# Side-chain edits in a minibinder against ribonuclease 3

The starting design was a 66-residue minibinder that laid its first helix across a largely helical surface of ribonuclease 3 from Eubacteriales, supported by its second helix. All structures and binding changes described here were computational predictions, not experimental observations.

Target sequence: MEFLGDSVLGIVISDYLFNEEANLPEGELTKLRANIVCEDSLSEVANDINLGIHMLLGRGEEATGGRHRTSILADAFEAVIAAIYLDGGFESARQFILHHMENIIYDSRKGNIFRDYKTHLQEVLQGNGENNIWYRLIEEKGPDHNKRFVMEVGINDDVLGIGEGKSKKEAEQLAAKIALKKKLWEK

Starting binder sequence: QRGREFLMEFVEDLVVLAKYMVKRGEVRKAIEFVIKYAQLIAKYSPELAEELVESLEEILEEHRRQ

Folding the sequences together gives this model.
Amino acid sequence: MEFLGDSVLGIVISDYLFNEEANLPEGELTKLRANIVCEDSLSEVANDINLGIHMLLGRGEEATGGRHRTSILADAFEAVIAAIYLDGGFESARQFILHHMENIIYDSRKGNIFRDYKTHLQEVLQGNGENNIWYRLIEEKGPDHNKRFVMEVGINDDVLGIGEGKSKKEAEQLAAKIALKKKLWEK
Amino acid sequence: QRGREFLMEFVEDLVVLAKYMVKRGEVRKAIEFVIKYAQLIAKYSPELAEELVESLEEILEEHRRQ
């Protein structure tokens, strides 16, 4: 079941990315696909659609390891995909996958776009002989189910940029974007 | 720069599903499915599209022996 579900999932995501990100280099498509279909992503979706598995695993899982729970949930999602494919065919499975993974796909594609800002900022600063780039969390706000993170980026004692996002990584990328704009304008 | 890694993974998944379809007796569906994606893949890698079609042919030959 999980091998069938894994293959169906892989085809659906590969086909989607191939059509929606046609201009990305193949290596970037590989990374994006891997991020979308990884166990952490699948376990997140499994939690969203099957609270019974979540409740059952939660009673003793803290004592035995969160990684084992993640793997079980990921396998469960793939098994659900396989079941939908066997019941309704490939298109039914495709619609199910794209519907329930919509947010993960969006976040992964957005994170790929923002990847370049941190890297580009580092390249610009290293070109000036500056290697002590730091990122710092300055605020975490919002309710537990909708957290927002505020990150700073700086060098030595200087703050270069501030960014806010729904993850620390997104906030870092936006902080780097601001810092990069500042450096380009001052130059 | 990465080579054909994305398309290779795509082909591998297609082969697994085609094998399953044929095992269930859904031979016509497997052929139509593989041809659809082989045509798509051939626009970018004729070699991998050929590999996909050859894998289907092997799957069909194994099925006929049973």
């Amino acid at each position: 079941m999980e091998f069938l579900g894994d293959s169906v999932l892989g085809i659906v995501i590969s086909d989607y990315l191939f059509n929606e990100e046609a201009n990305l280099p193949e290596g970037e498509l590989t990374k994006l696909r891997a991020n979308i279909v990884c166990e952490d992503s699948l376990s997140e979706v499994a939690n969203d659609i099957n609270l019974g598995i979540h409740m059952l695993l939660g009673r003793g899982e803290e004592a035995t390891g969160g990684r084992h729970r993640t793997s079980i949930l990921a396998d469960a999602f793939e098994a659900v995909i396989a079941a939908i494919y066997l019941d309704g065919g490939f298109e039914s499975a495709r619609q199910f996958i794209l519907h329930h993974m919509e947010n993960i796909i969006y976040d992964s594609r957005k994170g790929n776009i923002f990847r370049d800002y941190k890297t580009h900022l580092q390249e610009v600063l290293q070109g000036n002989g500056e290697n002590n780039i730091w990122y710092r969390l300055i605020e975490e706000k919002g309710p537990d189910h909708n957290k927002r993170f505020v990150m700073e980026v700086g060098i030595n004692d200087d703050v270069l940029g501030i960014g806010e996002g729904k993850s620390k990584k997104e906030a870092e990328q936006l902080a780097a974007k601001i810092a990069l704009k500042k450096k380009l304008w001052e130059k | 720069q990465r080579g054909r890694e994305f398309l290779m993974e795509f082909v591998e998944d297609l082969v697994v599903l085609a094998k399953y379809m044929v095992k269930r007796g859904e031979v016509r569906k497997a052929i139509e499915f593989v041809i659809k994606y082989a045509q798509l893949i051939a626009k970018y890698s004729p070699e991998l599209a050929e590999e996909l079609v050859e894998s289907l042919e092997e799957i069909l030959e194994e099925h006929r022996r049973q």

Binder Phe6 sat among target Ser14, Leu17, Phe18, Leu29 and Arg33, while binder Glu9 and Asp13 formed salt bridges with that arginine. Binder Phe10, Leu14 and Leu17 gathered around target Ile11, and binder Tyr20 reached target Leu4 and Leu86. From the second helix, Phe33 and Tyr37 also met target Ile11, and Leu40 and Tyr44 covered target Phe18.

## 1. Phe6Tyr/Leu14His/Arg24Val

The binder was modified through Phe6Tyr/Leu14His/Arg24Val, and its predicted affinity fell steeply. The edits added a hydroxyl in a largely nonpolar pocket, put a polar ring where leucine had touched target Ile11, and shortened the side chain beside target Leu86. No reliable complex was obtained, so the cause remained uncertain, and the starting design stayed the running best.

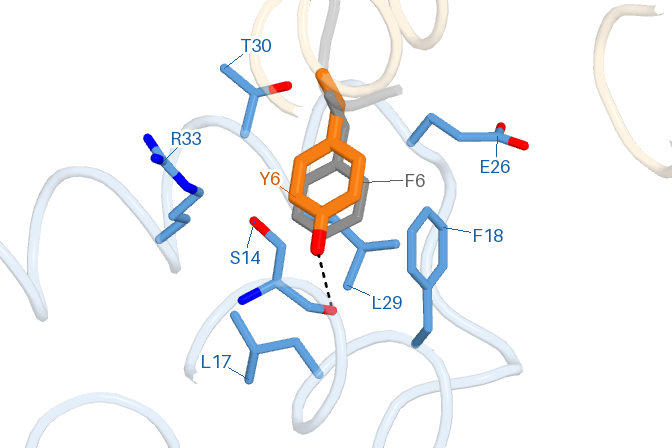
Phe6Tyr is shown near target Leu17, Phe18, Leu29 and Arg33, with the old side chain gray, the new one orange and target residues blue. The close-ups each come from a single predicted structure, whose polar contacts are dashed; the description keeps to bonds found in a majority of the models.

## 2. Glu9Lys

The modelled affinity of the Glu9Lys candidate, set against the running best, came out ahead. Glutamate had formed a salt bridge with target Arg33, whereas lysine lay against the arginine and brought a like charge close to it. These contacts did not explain the gain, although they suggested that this salt bridge was dispensable. Lys9 was carried forward.

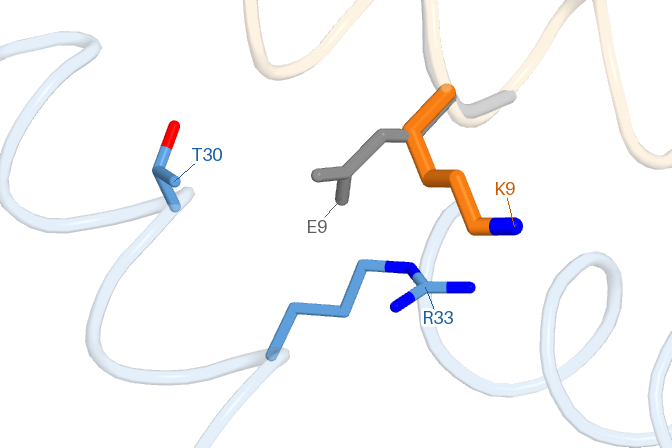
Glu9Lys is shown beside target Thr30 and Arg33.

## 3. Leu14Tyr

For Leu14Tyr, the affinity prediction was a large decline from the running best. Leucine had rested on target Ile11, which tyrosine only grazed. Binder Phe10, Asp13 and Leu17 lost contact with target Asp15, Gly10 and Val8, respectively, and gains such as a salt bridge from binder Lys36 to target Asp15 did not compensate. The larger ring probably disturbed the seating of the helix, and Leu14 was retained.

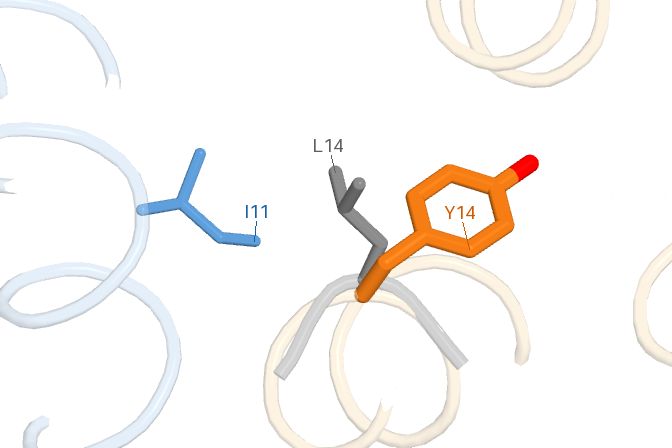
Leu14Tyr is shown beside target Ile11.

## 4. Glu5Lys/Phe10Leu

With Glu5Lys/Phe10Leu, the binder's expected affinity fell. Lys5 largely gave up the glutamate's contact with target Thr30, while Leu10 still met target Ile11 and Ser14 but no longer reached Asp15. Either edit, or their combination, could have been responsible, and the candidate was set aside.

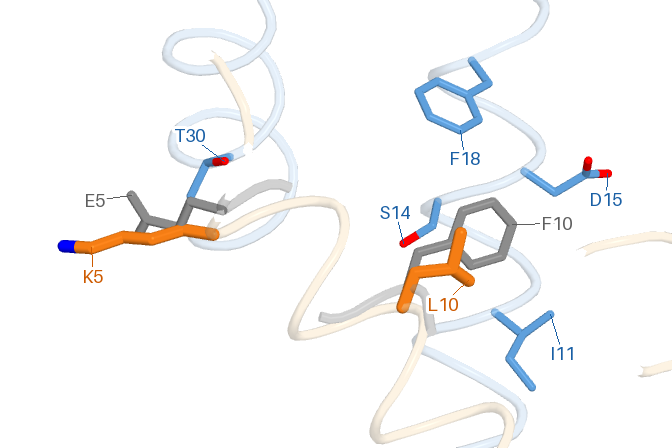
Phe10Leu and Glu5Lys are shown with target Ile11, Ser14, Asp15 and Thr30.

## 5. Glu5Leu/Leu14Tyr

The Glu5Leu/Leu14Tyr candidate came out far behind the running best in computed affinity. The original residues had touched target Thr30 and Ile11, but their replacements could not be placed reliably. Because Leu14Tyr had been damaging alone, it was the likelier cause. Neither edit was kept.

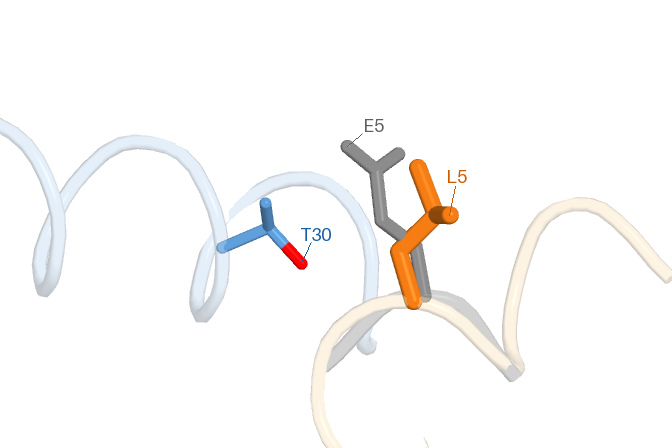
Glu5Leu is shown beside target Thr30.

## 6. Gly3Phe

The affinity prediction for Gly3Phe was a decline from the running best. Glycine, in the loop before the first helix, had only brushed target Glu26; phenylalanine lay against target Phe18, Glu26 and Leu29. Binder Arg2 gained contacts with target Gly27 and Thr30, while binder Glu5 lost its packing against Thr30. The added nonpolar contact looked suitable and left the decline unexplained. The running best was unchanged.

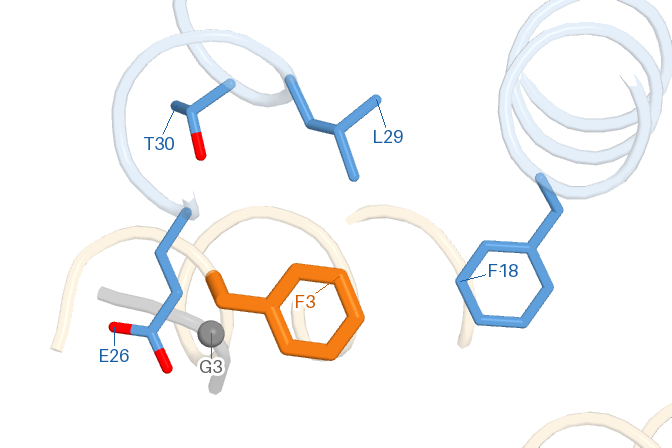
Gly3Phe is shown with target Phe18, Glu26, Leu29 and Thr30.

## 7. Glu5Lys/Met21Gln

The binder was modified through Glu5Lys/Met21Gln, and its predicted affinity held steady. Position 5 exchanged packing against target Thr30 for a backbone hydrogen bond to target Glu26. Gln21 hydrogen-bonded to target Tyr85, which methionine had scarcely reached, while binder Leu17 lost target Val8. Gains and losses may have cancelled, and the edits were not adopted.

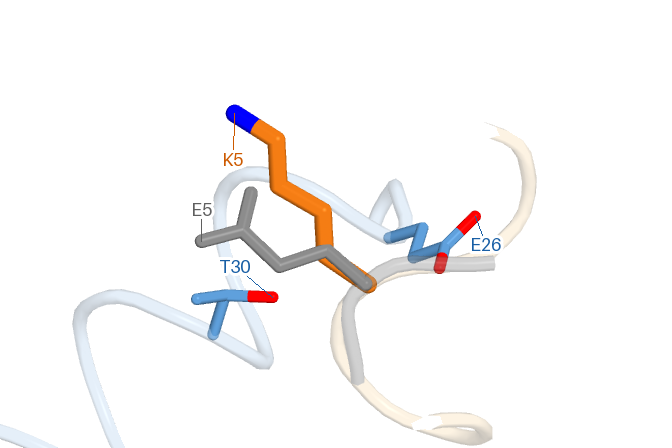
Glu5Lys is shown with target Glu26 and Thr30.

## 8. Leu7Phe/Tyr20Phe/Lys29Glu

Set against the running best, the modelled affinity of Leu7Phe/Tyr20Phe/Lys29Glu came out ahead. Phe7 kept the leucine's contact with target Phe18 and extended to Glu26, although binder Phe6 lost its own contact with Phe18. Phe20 met target Leu4, Tyr85 and Leu86 as tyrosine had, suggesting that this nonpolar patch did not need the hydroxyl. Binder position 29 had no persistent target contact before or after. No edit could be credited individually, and all three were carried forward.

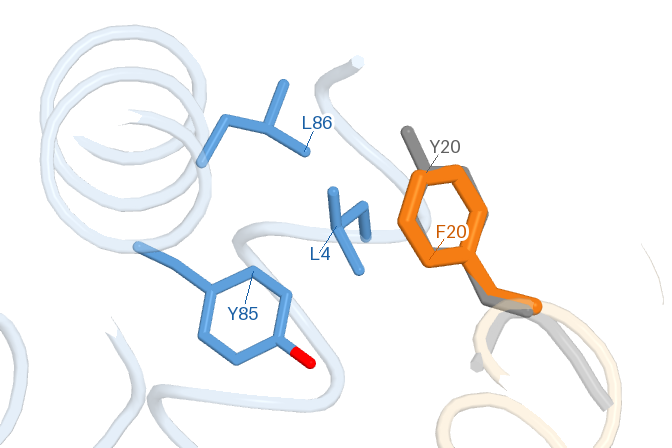
Tyr20Phe is shown with target Leu4, Tyr85 and Leu86.

## 9. Glu5Ser/Phe10His/Asp13Tyr

For Glu5Ser/Phe10His/Asp13Tyr, computed affinity showed a large decline from the running best. Ser5 only skimmed target Thr30, and His10 lost the phenylalanine's contact with target Asp15. Tyr13 remained against target Ser7, Gly10 and Ile11 but could not form the salt bridge to Arg33. That loss plausibly outweighed relief from the nearby negative charge of target Asp6, although the edits were not separated. All were discarded.

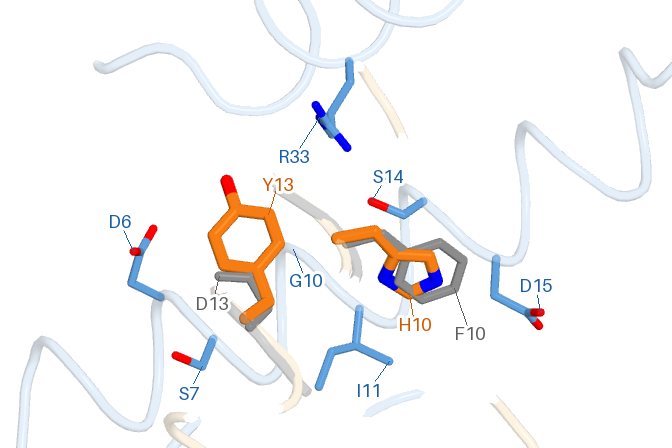
Asp13Tyr and Phe10His are shown with target Asp6, Ile11, Asp15 and Arg33.

## 10. Phe10Thr

With Phe10Thr, the binder's predicted affinity fell. Phenylalanine had spanned target Ile11, Ser14 and Asp15, whereas threonine reached only Ser14, to which it hydrogen-bonded. Binder Phe6, Asp13 and Leu17 also lost contacts. The new bond apparently could not replace nonpolar cover over target Ile11, and the edit was dropped.

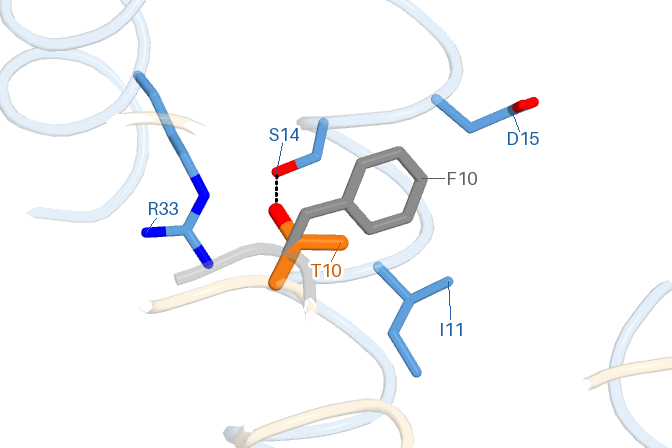
Phe10Thr is shown with target Ile11, Ser14, Asp15 and Arg33.

## 11. Phe6Trp/Phe20Met/Tyr44Phe

The expected affinity of Phe6Trp/Phe20Met/Tyr44Phe came out far behind that of the running best. Trp6 occupied the same pocket, but binder Glu5, Phe7 and Phe10 lost contacts around it. Met20 retained target Leu4 while losing Tyr85 and Leu86, the latter now engaged by binder Arg24. Phe44 stayed on target Phe18. Crowding at position 6 and thinner packing at position 20 were both possible causes, and none of the edits was kept.

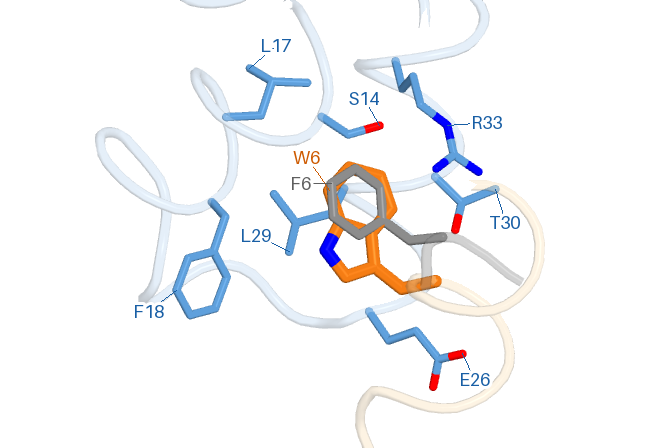
Phe6Trp is shown with target Ser14, Leu17, Leu29, Thr30 and Arg33.

## 12. Phe6Arg

The affinity prediction for Phe6Arg was a steep decline from the running best. Phenylalanine had nestled against target Leu17 and Leu29, close to Arg33, and no dependable bound arrangement emerged for its replacement. A positive charge was probably ill suited to a nonpolar pocket bordered by another arginine. Phe6 was retained.

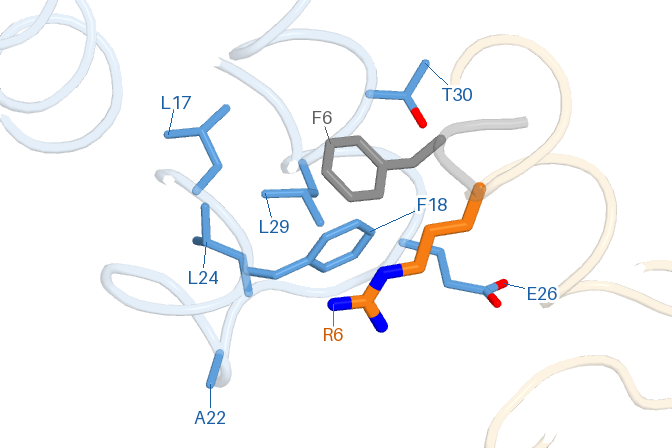
Phe6Arg is shown with target Leu17, Phe18, Leu24 and Leu29.

## 13. Asp13Gln/Val16Ala/Leu17Gln

The binder was modified through Asp13Gln/Val16Ala/Leu17Gln, and its modelled affinity fell sharply. The edits removed the charge paired with target Arg33, trimmed the side chain on target Ser7, and put an amide where leucine had met target Val8, Ile11, Tyr85 and Phe90. Both charge pairing and hydrophobic packing may have suffered, but the complex was too uncertain to tell. The candidate was rejected.

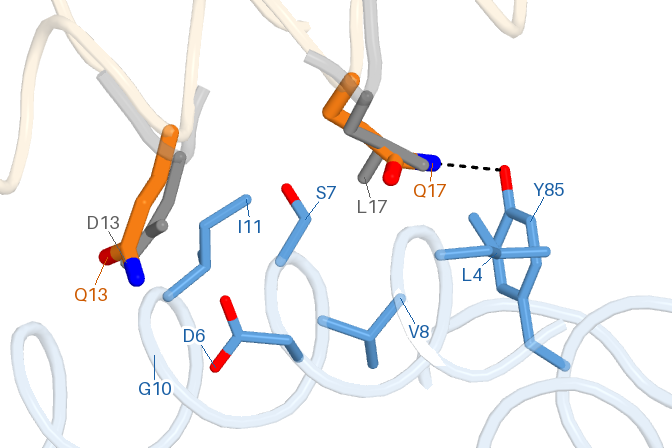
Asp13Gln and Leu17Gln are shown with target Ser7, Val8, Ile11 and Tyr85.

## 14. Phe6Leu/Lys9Arg/Tyr37Ile

In computed affinity, the Phe6Leu/Lys9Arg/Tyr37Ile candidate came out far behind the running best. It removed aromatic rings from the pocket at target Leu29 and from the surface over target Ile11 and Asp15, while keeping a positive charge at binder position 9. Lost packing was a reasonable inference, though no trustworthy structure supported it. The edits were not retained.

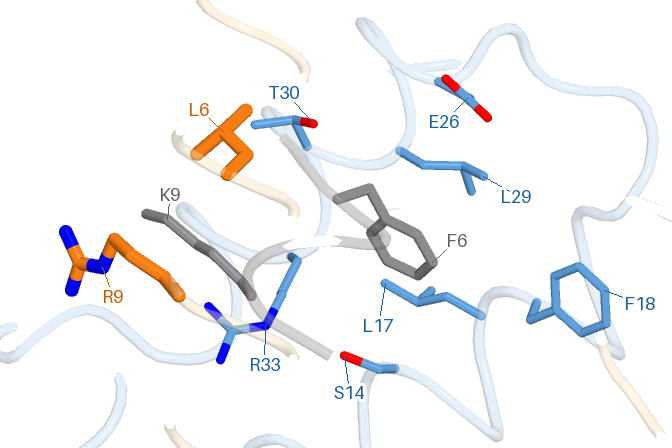
Phe6Leu and Lys9Arg are shown near target Leu17, Leu29 and Arg33, with the variant laid onto the earlier design's pose.

## 15. Gly3Phe/Phe10Leu

For Gly3Phe/Phe10Leu, the affinity prediction was an improvement over the running best. Unlike glycine, Phe3 covered target Phe18, Glu26 and Leu29, while Leu10 kept target Ile11 and Ser14 but released Asp15. Binder Tyr37 gained a hydrogen bond to that aspartate. Binder Phe6 regained target Phe18 but lost target Leu17 and its backbone bond to Thr30, and binder Phe7 left target Glu26.

Both edits had appeared in earlier losing candidates, Gly3Phe alone and Phe10Leu with Glu5Lys. Their benefit here may have depended on each other or on the intervening Leu7Phe/Tyr20Phe/Lys29Glu. Both were kept.

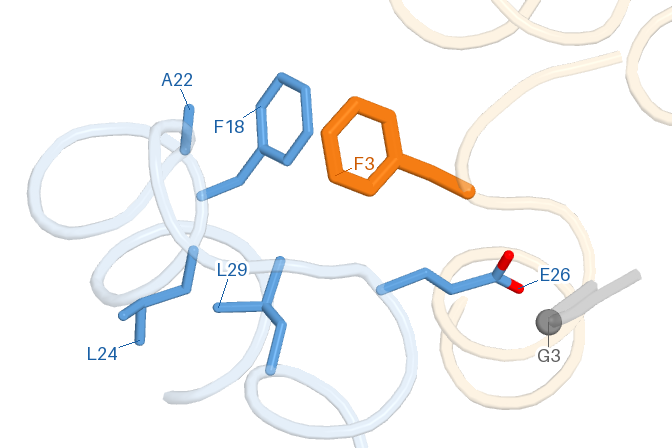
Gly3Phe is shown near target Phe18, Glu26 and Leu29, with the old binder laid onto the new pose.

## The final design and the target's preferences

The best design overall was candidate 15, which carried Gly3Phe/Leu7Phe/Glu9Lys/Phe10Leu/Tyr20Phe/Lys29Glu. Its interface was modelled with confidence, and its predicted binding was far better than that of the starting design.

Final binder sequence: QRFREFFMKLVEDLVVLAKFMVKRGEVREAIEFVIKYAQLIAKYSPELAEELVESLEEILEEHRRQ

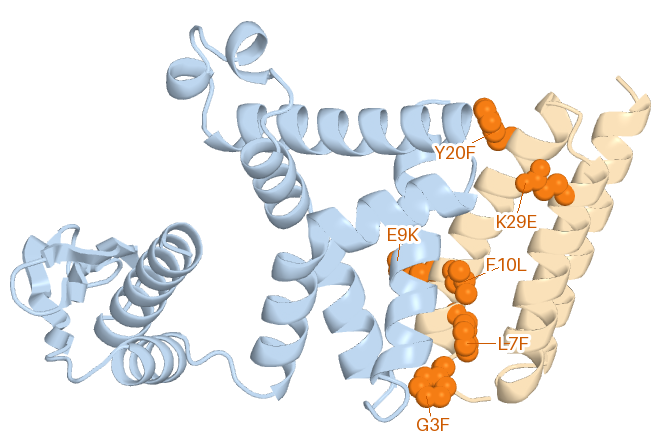
The final complex is shown with the target pale blue, the binder pale orange and the side chains that differ from the start as orange spheres.

The predictions favored a largely hydrophobic binder face centered on target Ile11 and Phe18. Around target Phe18 and Leu29, this meant phenylalanine at binder position 6, supported by Phe7, Leu40, Tyr44 and, in the final context only, Phe3. Around target Ile11, it meant leucine or phenylalanine at binder position 10 and leucines at 14 and 17, backed by Phe33 and Tyr37. An aromatic ring at binder position 20 covered target Leu4, Tyr85 and Leu86. Beside target Arg33, every running best kept the salt bridge from binder Asp13, whereas position 9 did better with lysine than glutamate.

The predictions disfavored arginine at binder position 6, a small polar threonine at 10 and a bulky tyrosine at 14, each tested alone. Every other candidate that replaced binder Phe6, Asp13, Leu14 or Leu17 also fared far worse, though always with accompanying edits, which made these side chains the most prudent to preserve.